Q: The target is a DUF1902 domain-containing protein from Rhizobiaceae, with this sequence: MAIYKKVSHRHIRKETDLVVTLIEGLGGPCAFLTDPAQGRDTIPIPVEEALAGAEQVIAGAPAPRELVVVDEEDLWDERWGTLTPDPERTIR

The starting binder is a nanobody, numbered sequentially along its chain: QVQLVESGGGLVQPGGSLRLSCAASGRGFVGYVMNWVRQPPGKGLEWVSGITPYGVTTTYADSVEGRFTIIRDNDKKMVYLQMTSLKTEDTAVYYCARTRIGGEKLDYEGQGTQVTVSS

Structure prediction before any mutation:
Amino acid sequence: MAIYKKVSHRHIRKETDLVVTLIEGLGGPCAFLTDPAQGRDTIPIPVEEALAGAEQVIAGAPAPRELVVVDEEDLWDERWGTLTPDPERTIR
Amino acid sequence: QVQLVESGGGLVQPGGSLRLSCAASGRGFVGYVMNWVRQPPGKGLEWVSGITPYGVTTTYADSVEGRFTIIRDNDKKMVYLQMTSLKTEDTAVYYCARTRIGGEKLDYEGQGTQVTVSS
């Protein structure tokens, strides 16, 4: 079971984070995958696809990157893994 | 459900500038694509501009590209439309709208803000 880090949008690190942001779709939760350092984001995609895409970018990156999750509407589902708040990065 | 309130419209001469504001409250702002749409007199809605959740990508209708800038402030839950080089064709009611995922294209429910470009 994978473990993911929850952060507030206020605490995103633009140079190193890959950001999976959960949003509500009509068919259930979906996500944006945003790479701020590269100036890129996806269209809304399935949450598992966004998580896997971020892991692929991290695996191929020349320097360490971190996958973080923003979930302001509490949409996380345990089937995707464990979402653990970062106590220093979840304060609004 | 997000609530969106537009403001900042007014009467301006051609070539002038104006900044529209959209205040969001409720749930569902951060993480969503936000948009400006407009309705010129006697016409249907026209999409103007969109911005992704963290402002990484902005998009514009051909008719406004180079003149309008969409900006968001997630901390304040605000979206702005900075308009420059205004033309009479930009006269419209402007609405702020959230992209609806999965079925409909845009959520908007505000009264809009009137922009009138006239000599």

A: Every structure here, and every gain, loss or lack of change in binding, is computed rather than measured.

Q: What does Y54D do in the binder?

A: Y54 rests against the target's I12, V19, T21 and T34 and hydrogen-bonds to T21. The edit is predicted to diminish binding greatly. The mutant cannot be placed reliably on the target, probably because a short, charged aspartate is a poor substitute for a ring on this largely nonpolar patch. The starting design remains the parent, the best design so far, on which each edit is made.

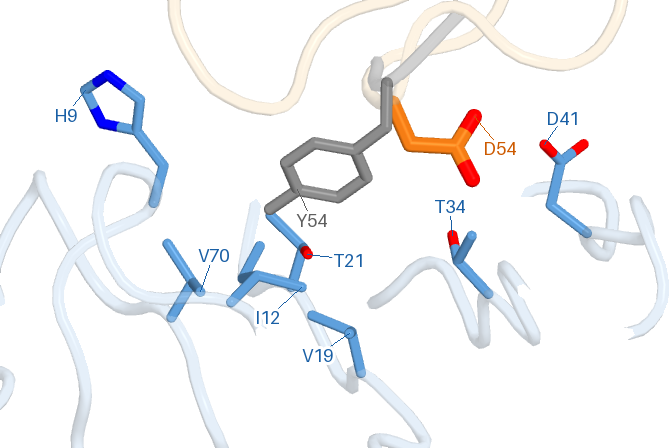
Y54D is laid onto the parent's pose, with the old side chain gray, the new one orange and target residues, including I12, V19, T21 and T34, blue. In every panel, a dashed line is a polar contact in that particular model; the text goes by what most predictions agree on, which may be fewer bonds.

Q: What about I101P?

A: The binder's I101 touches target I23, G25, C30 and P44, and its backbone hydrogen-bonds to that of target L26. Proline is predicted to boost binding, so this mutant becomes the parent. All those contacts persist, while binder R27 gains a hydrogen bond to the backbone of target E72 and a salt bridge with D74. Proline restricts backbone motion and may hold the loop in a shape that fits.

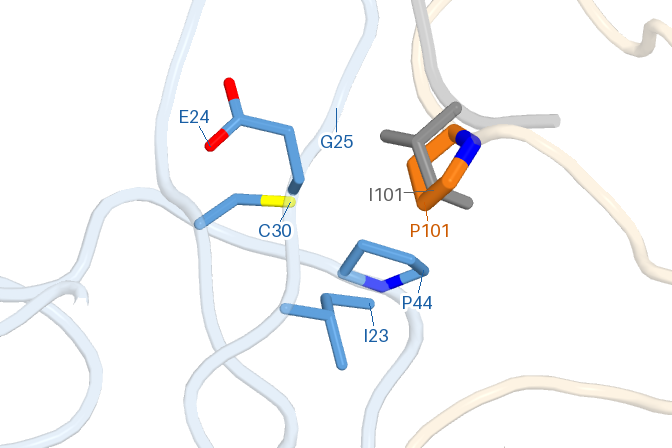
I101P is shown with target I23, G25, C30 and P44.

Q: How does R100H fare?

A: Binder R100 lies against target L26. Histidine here is predicted to diminish binding, and the parent stays. It still touches L26, but binder R27 loses its contacts with target E72, E73 and D74. The polar ring may suit leucine less well than arginine's flexible hydrocarbon stem does.

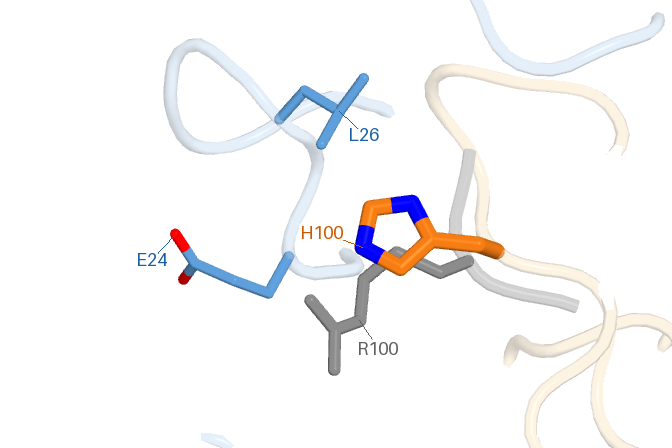
R100H appears beside target E24 and L26.

Q: And M34I?

A: The binder's M34 has no consistent contact with the target. The edit is predicted to boost binding and joins I101P in the parent. Isoleucine makes no consistent contact either, so the contacts do not explain the gain. This position usually faces a nanobody's core, where it might influence how the neighboring loop sits.

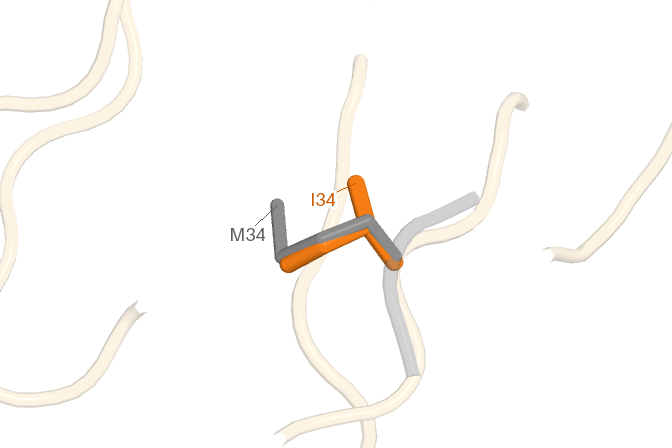
M34I is shown with no target residue near enough to draw.

Q: What happens with G28K?

A: Binder G28 only grazes target E73. The prediction is that lysine diminishes binding, so it is dropped. It does form a salt bridge with E73, but an exposed charge pair often brings little, perhaps too little to repay the loss of glycine's compactness and backbone freedom.

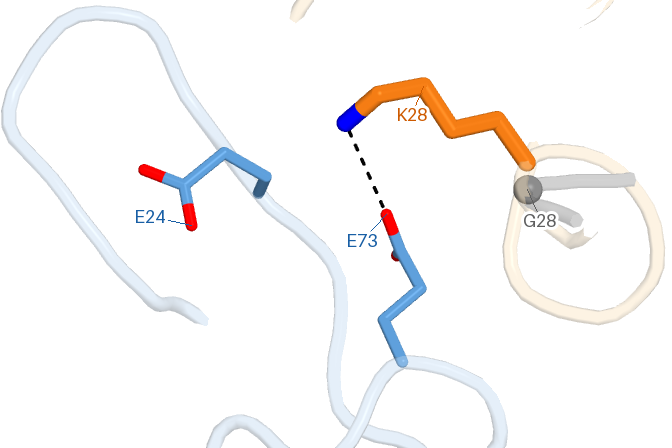
G28K is drawn with target E24 and E73.

Q: What does R100I change?

A: In the current parent, R100 touches target G25 and L26. Isoleucine is predicted to boost binding, making M34I+R100I+I101P the parent. It meets the same two residues. A branched, nonpolar side chain plausibly matches that leucine better than either arginine or histidine.

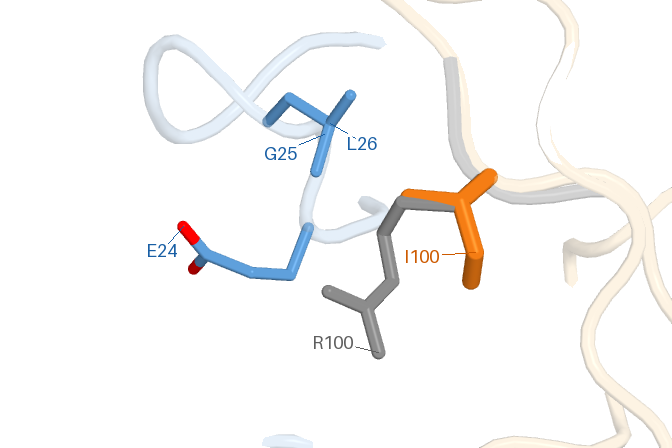
R100I sits alongside target E24, G25 and L26.

Q: How does Y54H compare with that parent?

A: The binder's tyrosine covers target I12, V19, T21 and T34, with a hydrogen bond to T21. Swapping in histidine is predicted to diminish binding, so tyrosine stays. Histidine keeps the hydrogen bond and reaches I12, V19 and T34, but no longer nestles against T21. Its smaller, more polar ring probably fills the site less well, despite new contacts from binder V56 to target T34 and binder N74 to target H9.

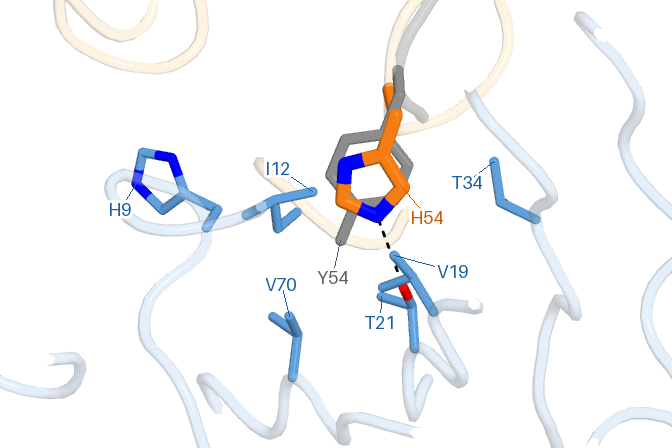
Y54H is shown among target H9, I12, V19, T21 and T34.

Q: And Y54I?

A: This replaces the same ring, with its hold on target I12, V19, T21 and T34. Predicted binding diminishes sharply, and the edit is discarded. Isoleucine reaches only T34 and has no side-chain hydrogen bond, although binder V56 and N74 gain the same contacts as with histidine. Being nonpolar seems insufficient without the reach of a large ring.

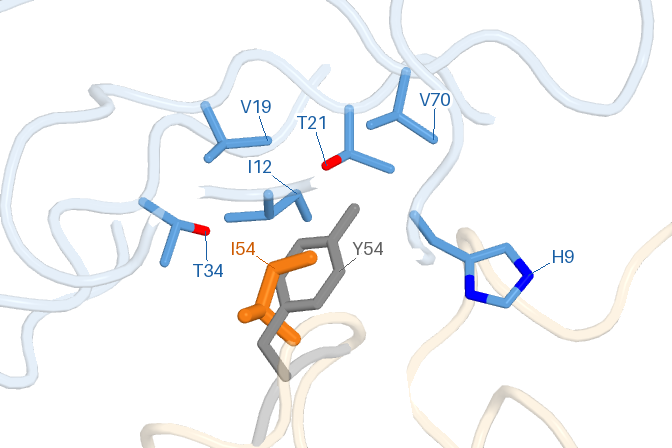
Y54I appears with target I12, V19, T21 and T34.

Q: What comes of P101L?

A: Binder P101 sits against target I23, G25, C30 and P44, with the backbone hydrogen bond to L26. Leucine is predicted to diminish binding substantially, leaving the parent in place. It touches only L26, the hydrogen bond disappears, and binder I100 loses target G25. The loop apparently no longer settles into its site.

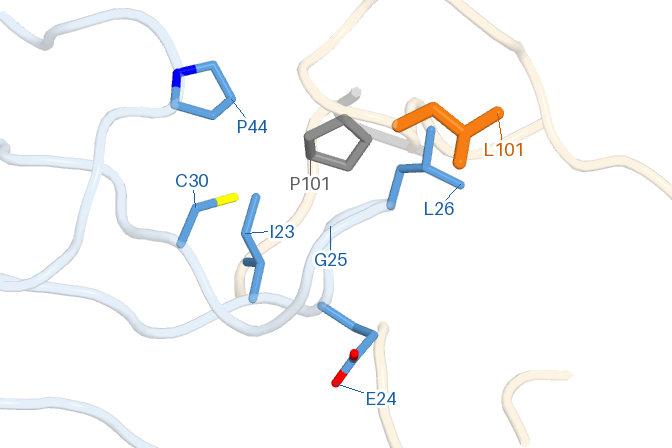
P101L is drawn near target I23, G25, L26, C30 and P44.

Q: What is the effect of Y32F?

A: The binder's Y32 leans on target I23 and E73 and hydrogen-bonds to E73 and the backbone of E24. Removing its hydroxyl is predicted to diminish binding greatly, so Y32 is retained. Phenylalanine merely brushes E73, and binder I100 loses target G25. The hydroxyl's hydrogen bonds likely anchor the whole ring.

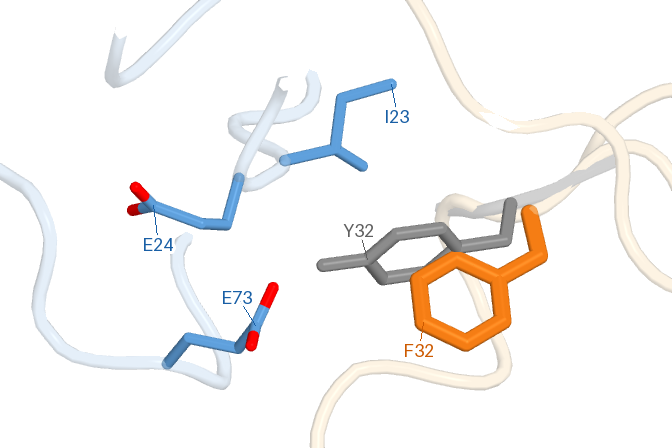
Y32F is shown beside target I23, E24 and E73.

Q: How about G28D?

A: The parent's glycine makes only glancing contact with target E73. With aspartate, binding is predicted to diminish steeply, and the mutant is set aside. The new side chain presses against E73, bringing two negative charges together, while binder V30 loses target E72 and binder I100 loses target G25. Repulsion probably adds to the cost of replacing glycine.

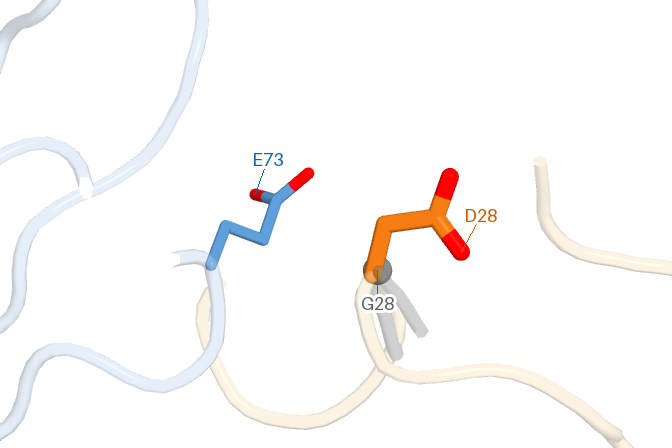
G28D appears next to target E73.

Q: What does P101Y do?

A: The binder's proline contacts target I23, G25, C30 and P44 and shares a backbone hydrogen bond with L26. Tyrosine is predicted to diminish binding by a wide margin and is not kept. It preserves the hydrogen bond and the I23 and P44 contacts and reaches target F32, but gives up G25 and C30. Binder I100 also loses G25, suggesting that the bulky ring displaces the loop.

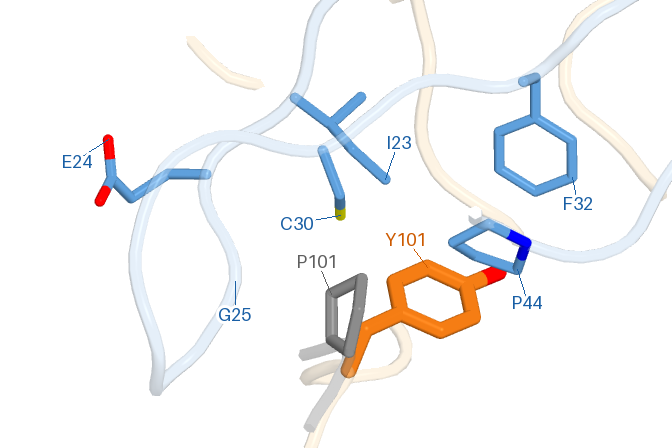
P101Y is shown with target I23, G25, C30, F32 and P44.

Q: And G31W?

A: Binder G31 lightly touches target T21, I23 and F32. This edit is predicted to diminish binding severely, so the parent stands. No dependable bound arrangement emerges, which leaves the new contacts unknown. Most likely the loop passes too close to the target here to accommodate tryptophan.

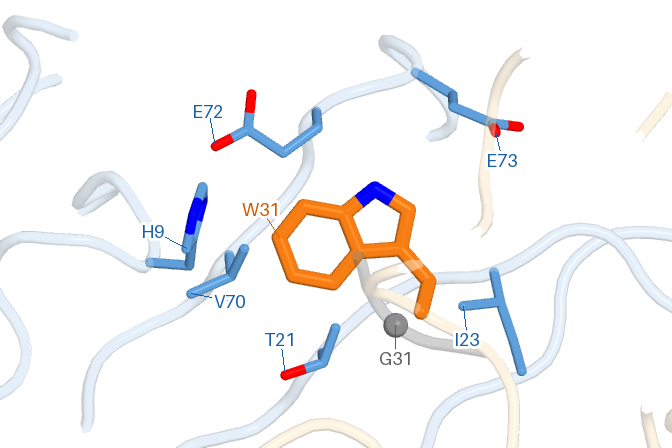
G31W is drawn among target H9, T21, I23, V70, E72 and E73.

Q: What happens when P101I restores the starting residue?

A: The parent's proline has its contacts with target I23, G25, C30 and P44 and its backbone bond to L26. Going back is predicted to diminish binding greatly, and proline stays. Isoleucine makes all the same contacts, though binder I100 loses target G25. This supports the idea that proline helps by shaping the loop.

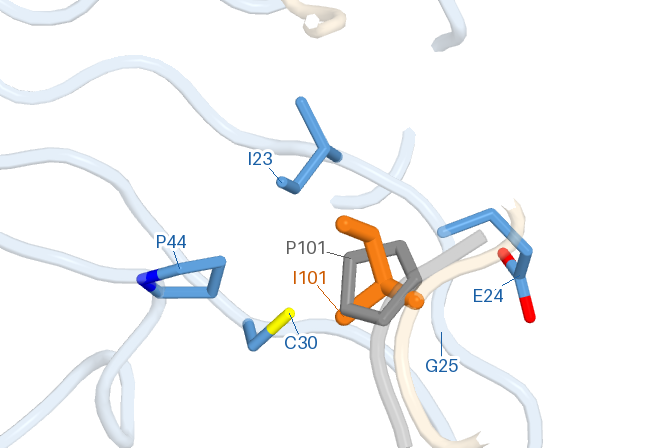
P101I appears with target I23, G25, C30 and P44.

Q: How does Y54R turn out?

A: Binder Y54 spans target I12, V19, T21 and T34 and hydrogen-bonds to T21. Arginine is predicted to diminish binding heavily and is rejected. It lies against target T34 and D41 instead, while binder V33 loses target F32 and binder T52 loses its contact and hydrogen bond with D41. New contacts from binder R27 and K77 to target E72, and binder K105 to target L26, apparently cannot make up for vacating the nonpolar patch.

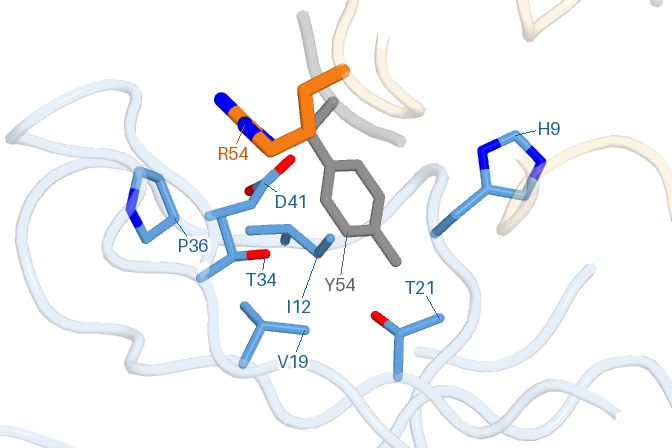
Y54R is shown near target I12, V19, T21, T34 and D41.

Q: What about Y54W?

A: Again the edit replaces the tyrosine on target I12, V19, T21 and T34. Binding is predicted to stay about the same, and the parent is kept. Tryptophan touches target H9, I12, V19, T34 and V70 and hydrogen-bonds to T21. Binder R27 gains contact with target E72, as do the backbones of binder G28 and F29 through hydrogen bonds, but binder D75 loses its salt bridge with target R10. A large aromatic ring with a hydrogen-bond donor seems to do tyrosine's job.

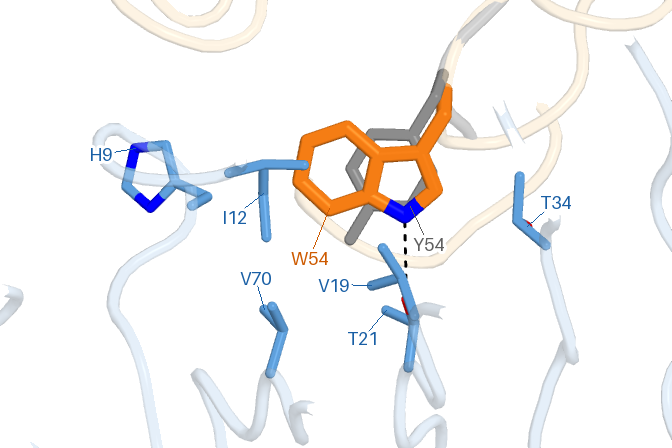
Y54W is drawn with target H9, I12, V19, T21, T34 and V70.

Q: And G28R?

A: Binder G28 just skims target E73. Arginine is predicted to diminish binding strongly, so glycine remains. The new side chain lies along E73 and forms a salt bridge with it, so the contacts alone do not explain the loss. Since lysine and aspartate also fall short, the loop may depend on a backbone shape that favors glycine.

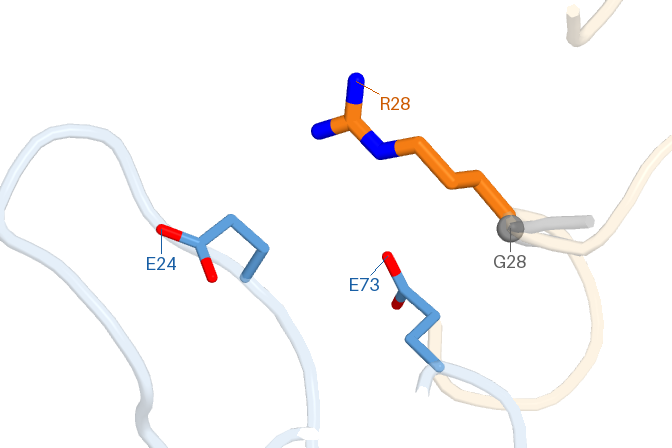
G28R appears beside target E24 and E73.

Q: Which design is best overall?

A: It is M34I+R100I+I101P, whose edits together are predicted to boost binding greatly over the start, with a confidently modelled interface. Its sequence is: QVQLVESGGGLVQPGGSLRLSCAASGRGFVGYVINWVRQPPGKGLEWVSGITPYGVTTTYADSVEGRFTIIRDNDKKMVYLQMTSLKTEDTAVYYCARTIPGGEKLDYEGQGTQVTVSS

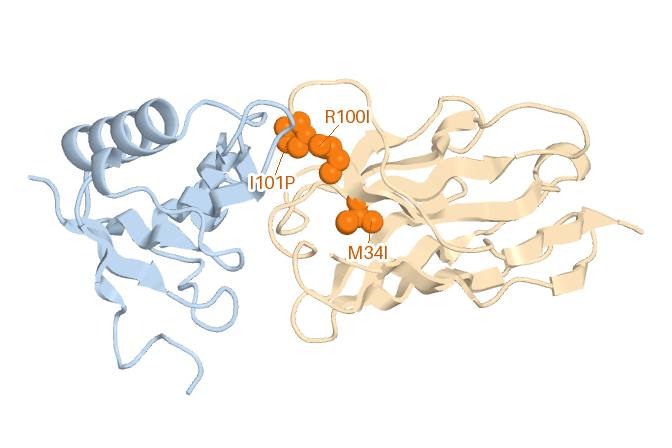
The final complex has the target in pale blue and the binder in pale orange, with the side chains from M34I+R100I+I101P as orange spheres.

Q: What does this target want from a binder?

A: The predictions favor two aromatic anchors that also form hydrogen bonds. Binder position 54 takes tyrosine or tryptophan to cover target I12, V19 and T34 and bond to T21. Position 32 favors tyrosine, whose hydroxyl engages target E73 and the E24 backbone. They also favor isoleucine at 100 against target G25 and L26, proline at 101 against target I23, G25, C30 and P44, and isoleucine at 34, which probably acts indirectly.

Supporting contacts come from binder R27 and V30 around the target's acidic E72 to D74 loop, binder V33 and P53 on target F32, binder T52, V56 and T57 around target D41, and binder D75 on target R10. No mutant tests those positions directly.

The predictions disfavor smaller or charged residues at binder position 54, phenylalanine at 32, histidine at 100, and leucine, isoleucine or tyrosine at 101. They favor keeping glycine over tryptophan at 31 and over charged residues at 28, even when a new salt bridge is on offer.